Side-chain changes in a minibinder against a DUF6984 protein

The starting design was a helical minibinder of 68 residues, modelled with its second and third helices lying against strands and loops of a DUF6984 domain-containing protein from Sphingobacteriaceae. Every structure and outcome here was computed, and none was measured.

Target sequence: MLRRKLNPEEVALITWMIKDTDEGASIIDILEELVVEEMEDGRMGSLRVVVEGEDNRLFSRELATADLFDADLVPVFISVNLDTEGHFFELDVFKADFSPLKNTFRPPSAGLI

Starting binder: SPSNFRFMTAEELQAEIREALKAVEKVPDVIIRKELKKLLKRAGIAAGNGKKDPEATREVFTLLDAVQ

A model of the two together, with the target as the first chain:
């Protein structure tokens, strides 16, 4: 499986992460239209945003980060990254024990841990 | 610690990589930090699969020394 739209849990997570950023509103408006690829990084849940005809987009910066837990209670460090034009580039997921992500993303309930 | 990687268990190596992540988070250059995290991820995945990736491991510690 290479290309798909974001699932509802991914949309909810990303929205929660970026809603208070200057760039967030414009990204949120288009999230459900985006096409993503699952990255080959040990199935930790990282996604690259695909733009047709643009194969050479470059990472520029982290727009937002979050510290979460997977279903197995392992810490997960997530960032929403932008390209050099300020467009949503990737969701980067780093699971602390390097194992595959066990569950789909969910927004933290009230109160982050 | 880098010179003794070949005698470490997968669990011990992953613990060292987790400690290196703490140092990487302090690296101010966002491009270098991104590349270091990618190498740490690769090294940790390899260790968890019962393999060692000495190239990725060496690169991480070389870059960490250079930015300190």
């Amino acid at each position: 499986m290479l290309r798909r739209k974001l699932n509802p849990e991914e949309v909810a997570l990303i929205t929660w992460m970026i809603k208070d950023t200057d760039e967030g509103a414009s990204i949120i408006d288009i999230l459900e239209e985006l096409v993503v690829e699952e990255m080959e990084d040990g199935r930790m849940g990282s996604l690259r945003v695909v733009v047709e005809g643009e194969d050479n987009r470059l990472f520029s910066r982290e727009l937002a980060t979050a510290d979460l837990f997977d279903a197995d209670l392992v810490p997960v460090f997530i960032s929403v990254n932008l390209d050099t034009e300020g467009h949503f580039f990737e969701l980067d997921v780093f699971k602390a024990d390097f194992s595959p992500l066990k569950n789909t993303f969910r927004p933290p309930s009230a109160g982050l841990i | 610690s880098p010179s003794n990687f070949r005698f470490m268990t997968a669990e011990e190596l992953q613990a060292e990589i987790r400690e290196a992540l703490k140092a990487v988070e302090k690296v101010p250059d966002v491009i270098i930090r991104k590349e270091l995290k990618k190498l740490l991820k690769r090294a940790g995945i390899a260790a968890g699969n019962g393999k060692k990736d000495p190239e990725a491991t060496r690169e991480v510690f070389t870059l960490l020394d250079a930015v300190q």

On helix 2, binder Q14, I17 and R18 gathered around the target's loop residue F98, while binder L21 met target F77 and F94. On helix 3, binder V30, I31 and K34 covered target F59, L40 lay against target F94, and I45 against target M44. Binder R33, K34, K37 and K41 formed salt bridges with the target's acidic side chains. Each trial was built on, and compared with, the best design so far, called the template.

Trial 1, Q14→F on helix 2, left the ranking about the same. The ring touched target F98 as the glutamine had, so pairing two aromatics here brought no evident advantage. The starting design remained the template.

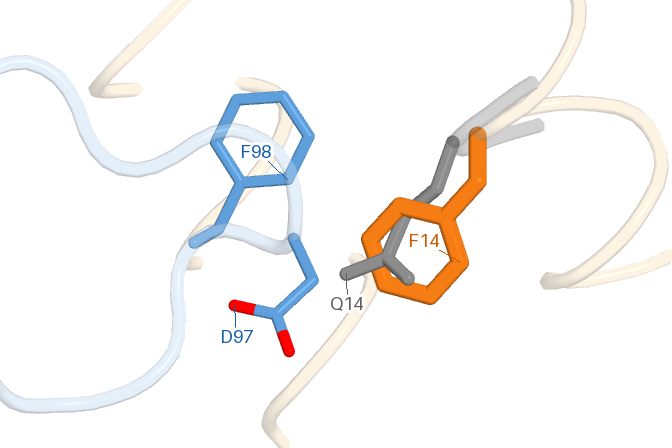
Binder Q14→F beside target D97 and F98, with the old side chain gray, the new one orange and target residues blue. Only one of the repeated predictions is pictured each time, with dashes for its possible hydrogen bonds; the description keeps to bonds found in a majority of the models.

Trial 2, K34→F on helix 3, was favored by the calculation. Position 34 gave up its salt bridge to target E90 but stayed against target F59, and binder K38 took over the pairing with E90. A ring probably covered F59 better than a flexible lysine, while the acid still had a partner. F34 entered the template.

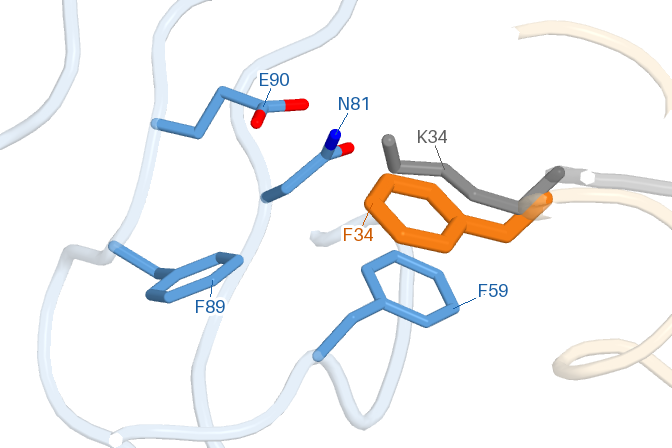
Binder K34→F with target F59, N81, F89 and E90.

In trial 3, I17→W on helix 2 ranked far worse and was dropped. The isoleucine had rested against target F98, and the variant could not be placed reliably on the target. The bulky indole may have been too large for that space.

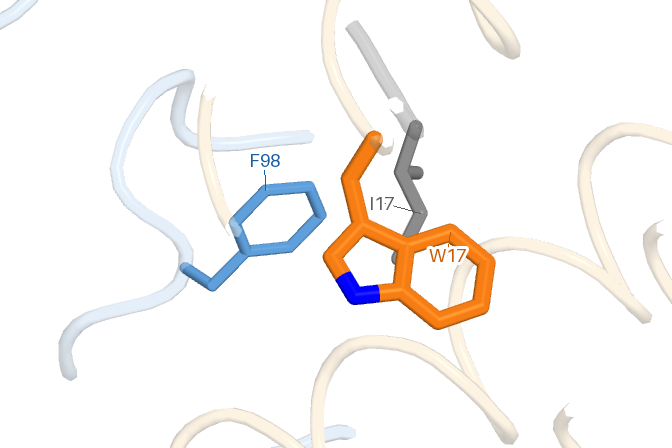
Binder I17→W near target F98, laid onto the template's pose.

Trial 4 combined I31→M, F34→L, K41→L and I45→L, and predicted affinity was far lower. No dependable binding mode emerged, and the template stood. Binder K41 had formed salt bridges with target D41 and D92 and hydrogen bonds with target S46 and the V93 backbone, none of which leucine can make. That loss is a plausible cause, although the trial did not isolate it.

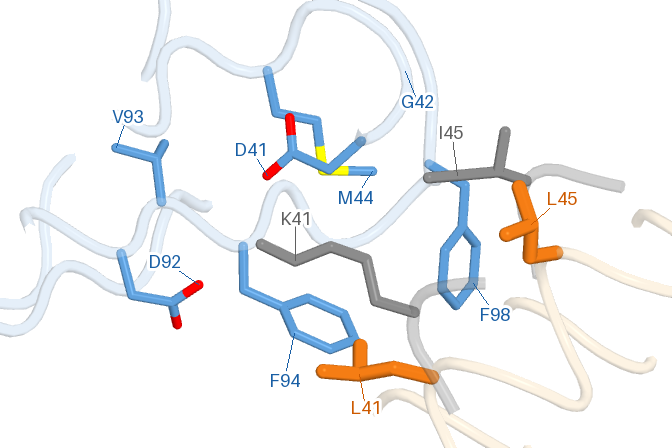
Binder K41→L and I45→L, laid onto the template's pose near target D41, M44, D92 and F94.

Trial 5, I17→L, ranked far better and became the template. Leucine touched target F98 just as isoleucine had, so that contact alone does not explain the gain. Elsewhere, binder L21 picked up target F77, and binder R33 and K37 gained salt bridges to target E62 and D92, respectively. Moving the side chain's branch away from the backbone may have let both helices settle more closely, and leucine also suits helices well.

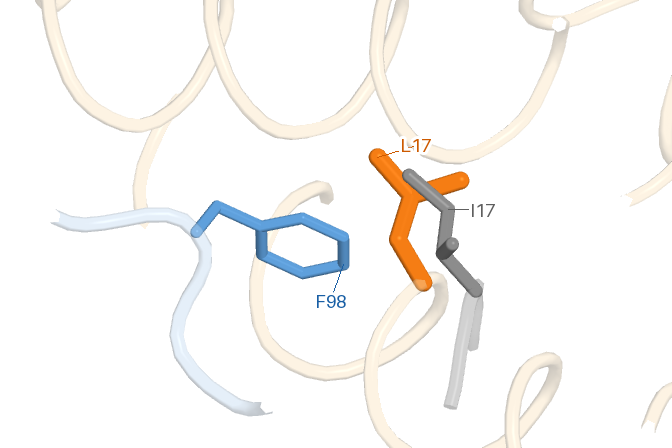
Binder I17→L beside target F98.

The calculation strongly disfavored trial 6, G48→Y on helix 3, and the glycine stayed. It had made no lasting contact with the target, and the variant's placement was too uncertain to show what the added ring had disturbed.

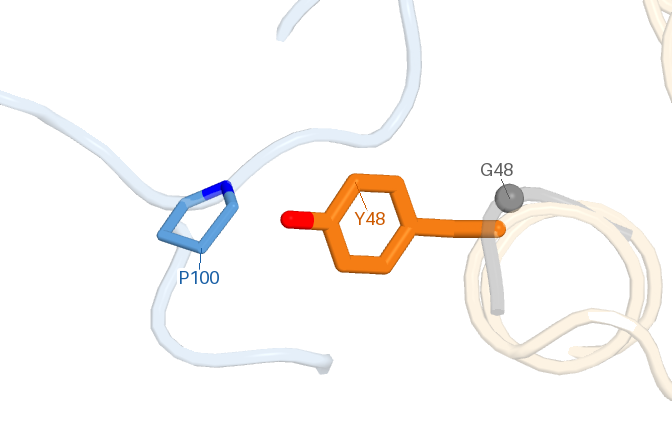
Binder G48→Y near target P100, laid onto the template's pose.

Trial 7 brought together V30→W, I31→W, F34→W and K37→V, and it ranked far worse. The variant had no convincing docked arrangement and was set aside. Three tryptophans may have crowded target F59, while valine could not replace the salt bridges from binder K37 to target E62 and D92. These effects could not be separated.

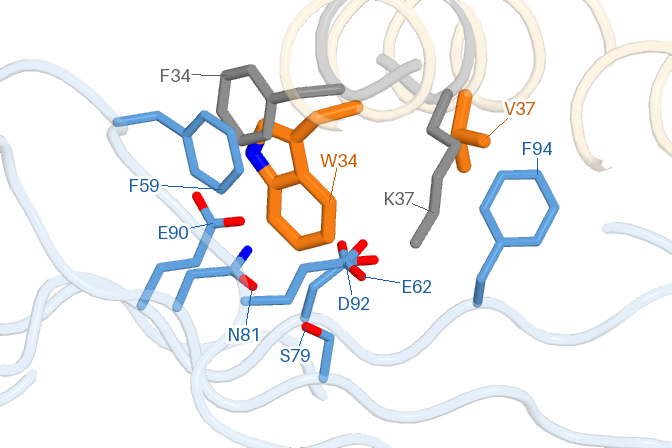
Binder F34→W and K37→V, laid onto the template's pose near target F59, E62, E90 and D92.

Predicted affinity was essentially unchanged by L40→V in trial 8. The smaller side chain still reached target F94 and F98, although binder K37 lost its contacts with target D92 and F94. The template kept L40.

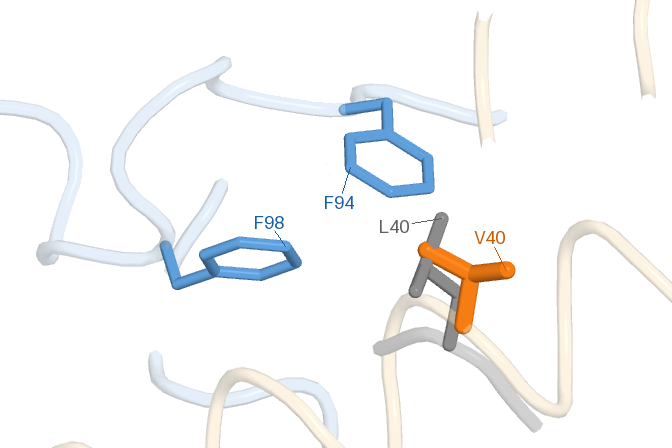
Binder L40→V with target F94 and F98.

In trial 9, G44→V on helix 3 gave much lower predicted affinity and was rejected. Glycine had only grazed target F98. Valine made fuller contact, but binder Q14 lost touch with F98, and binder I45 with target M44. Despite some new contacts elsewhere, the added bulk may have shifted the helices out of their best fit.

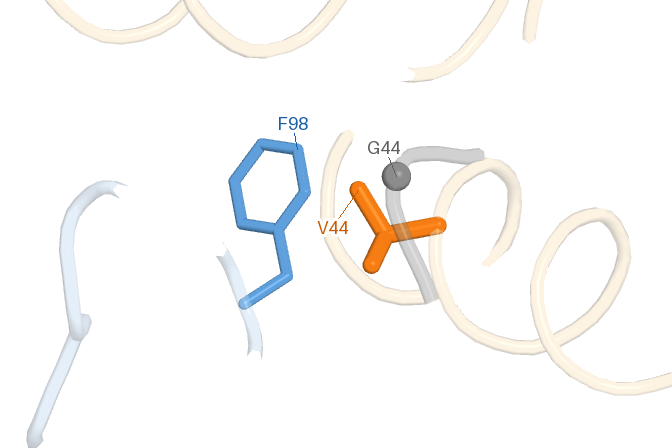
Binder G44→V beside target F98.

Trial 10, comprising E25→Q, K41→G, G44→Q and I45→T, was heavily disfavored, so the template was unchanged. No trustworthy complex was predicted. The mutations removed the polar network of binder K41, added bulk at position 44 and put a polar residue where I45 had met target M44. Any of these could have contributed.

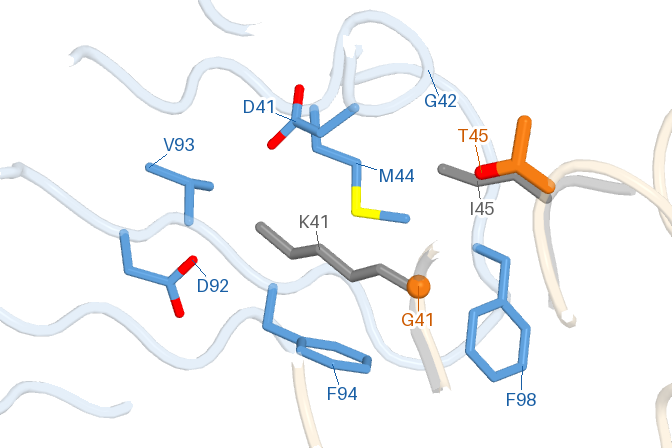
Binder K41→G and I45→T, laid onto the template's pose near target D41, G42, M44 and D92.

With E25→R on helix 2, trial 11 had higher predicted affinity. The glutamate had lacked a steady partner, whereas arginine formed a salt bridge with target D67 and lay against target F77. Its long, positive side chain apparently suited an acid and a ring sitting close together. R25 was carried forward.

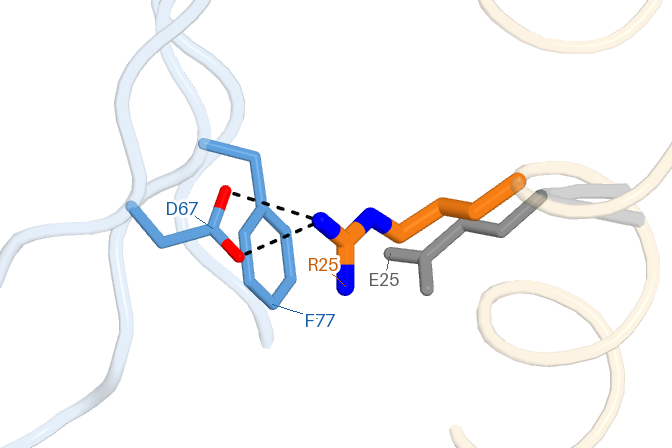
Binder E25→R with target D67 and F77.

Trial 12 joined F7→E, R18→M, F34→H and G48→Y, and it ranked better, bringing all four into the template. Position 7 had no stable target contact before or after, and M18 kept the arginine's contacts with target D97 and F98. H34 stayed against target F59 and added a hydrogen bond to target E90, while Y48 lay along target F98, S99 and P100. A close approach of like charges, binder K38 and target R48, also disappeared. No single mutation can take the credit. Since G48→Y alone had ranked far worse on an earlier template, its effect seems to depend on the surrounding sequence.

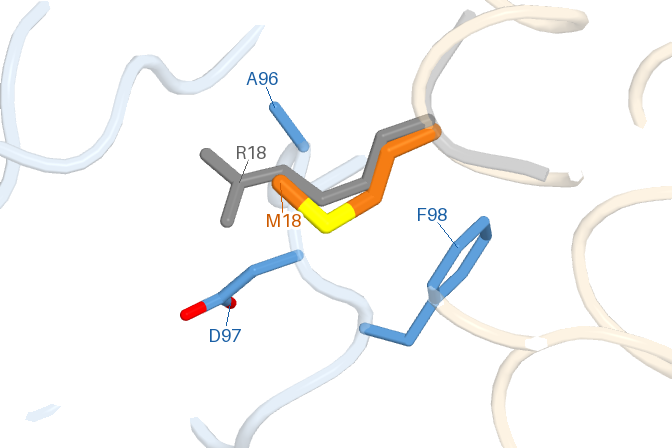
Binder R18→M with target A96, D97 and F98.

Trial 13, V30→A, ranked about level with the template and was not adopted. Alanine kept the contact with target F59 and lost the one with target E62, which suggests that the latter mattered little.

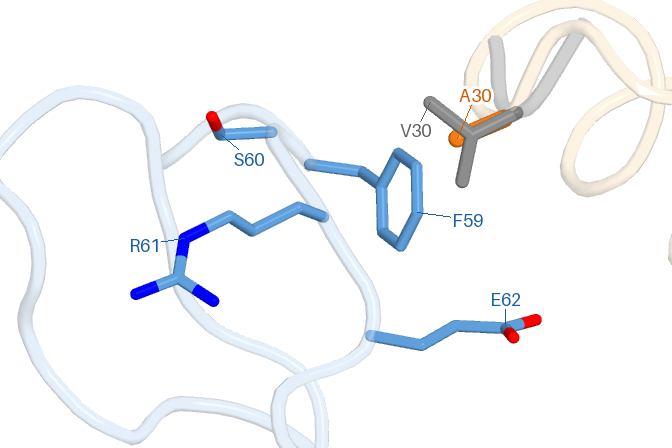
Binder V30→A near target F59, S60, R61 and E62.

The calculation was indifferent to S3→A in trial 14. Neither side chain at this helix 1 position engaged the target, and the serine was retained.

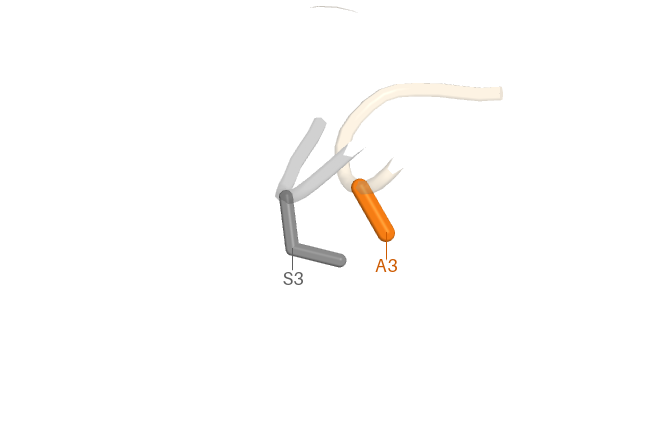
Binder S3→A, with no target residue close enough to draw.

In trial 15, L40→M made no appreciable difference to predicted affinity. Methionine touched target F94 but not F98. Together with the valine result, this suggested that several hydrophobic side chains could serve if they reached F94. L40 stayed.

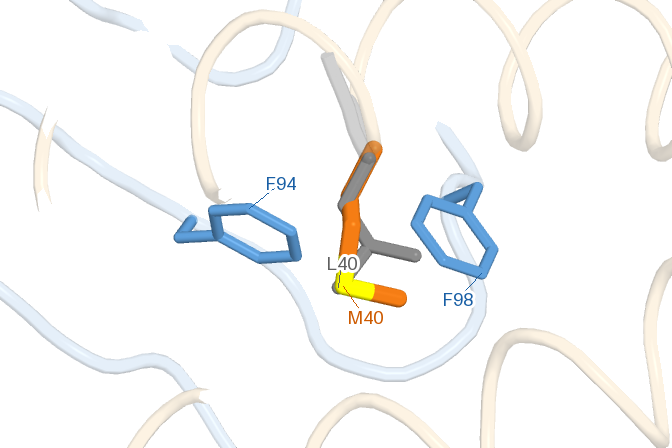
Binder L40→M with target F94 and F98.

Trial 16, R33→N, was neither favored nor disfavored, leaving the template as it was. The salt bridge to target E62 dwindled to a glancing contact. It may have been dispensable because binder K37 also paired with that acid.

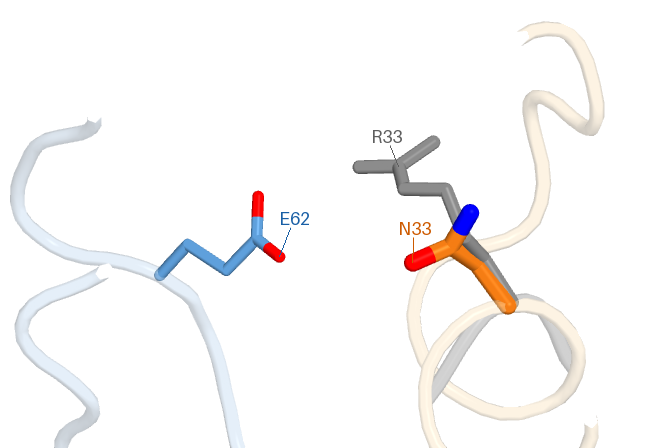
Binder R33→N beside target E62.

Trial 17, R33→K, ranked about the same as the template, which kept its arginine. Lysine preserved the salt bridge to target E62, so neither retaining nor losing this pairing had moved the ranking.

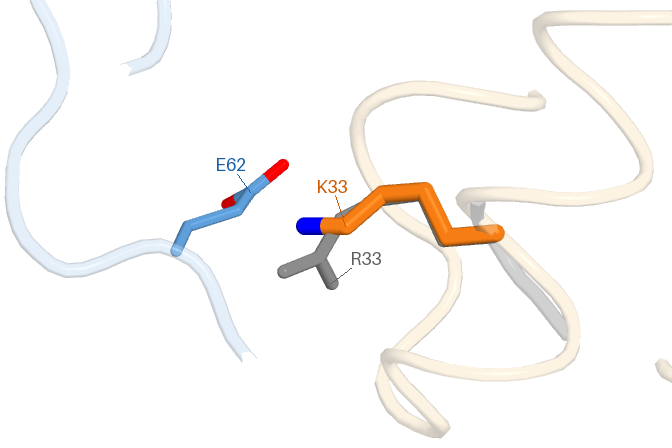
Binder R33→K beside target E62.

The best design overall was the template from trial 12, carrying F7→E, I17→L, R18→M, E25→R, K34→H and G48→Y relative to the start. It ranked far better than the starting design, and its interface was predicted with confidence.

Final binder: SPSNFREMTAEELQAELMEALKAVRKVPDVIIRHELKKLLKRAGIAAYNGKKDPEATREVFTLLDAVQ

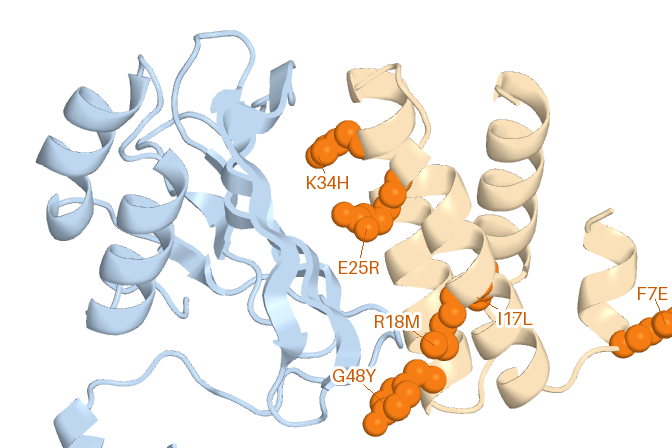
The final complex, with the target pale blue, the binder pale orange and side chains that differ from the start as orange spheres.

Against this target, the predictions favored hydrophobic cover for its F59, F77, F94 and F98, combined with positive side chains reaching the nearby acids. The clearest preferences were on binder helix 2: leucine at 17 against target F98, and arginine at 25 beside target D67 and F77. On helix 3, they favored a ring at 34 against target F59, either phenylalanine or, alongside other mutations, histidine. The best model also used binder K37 and K41 to meet target E62, D92 and D41, and binder L21, L40 and I45 for hydrophobic contact, although of these only L40 was varied alone. Tyrosine at 48 was part of a favored design only in combination.

Binder positions 3, 14, 30, 33 and 40 tolerated the single mutations tried without predicted gain. The calculation argued against tryptophan at 17, against replacing the glycine at 44 with valine, and against combinations that removed binder K37 or K41 or massed tryptophans around target F59.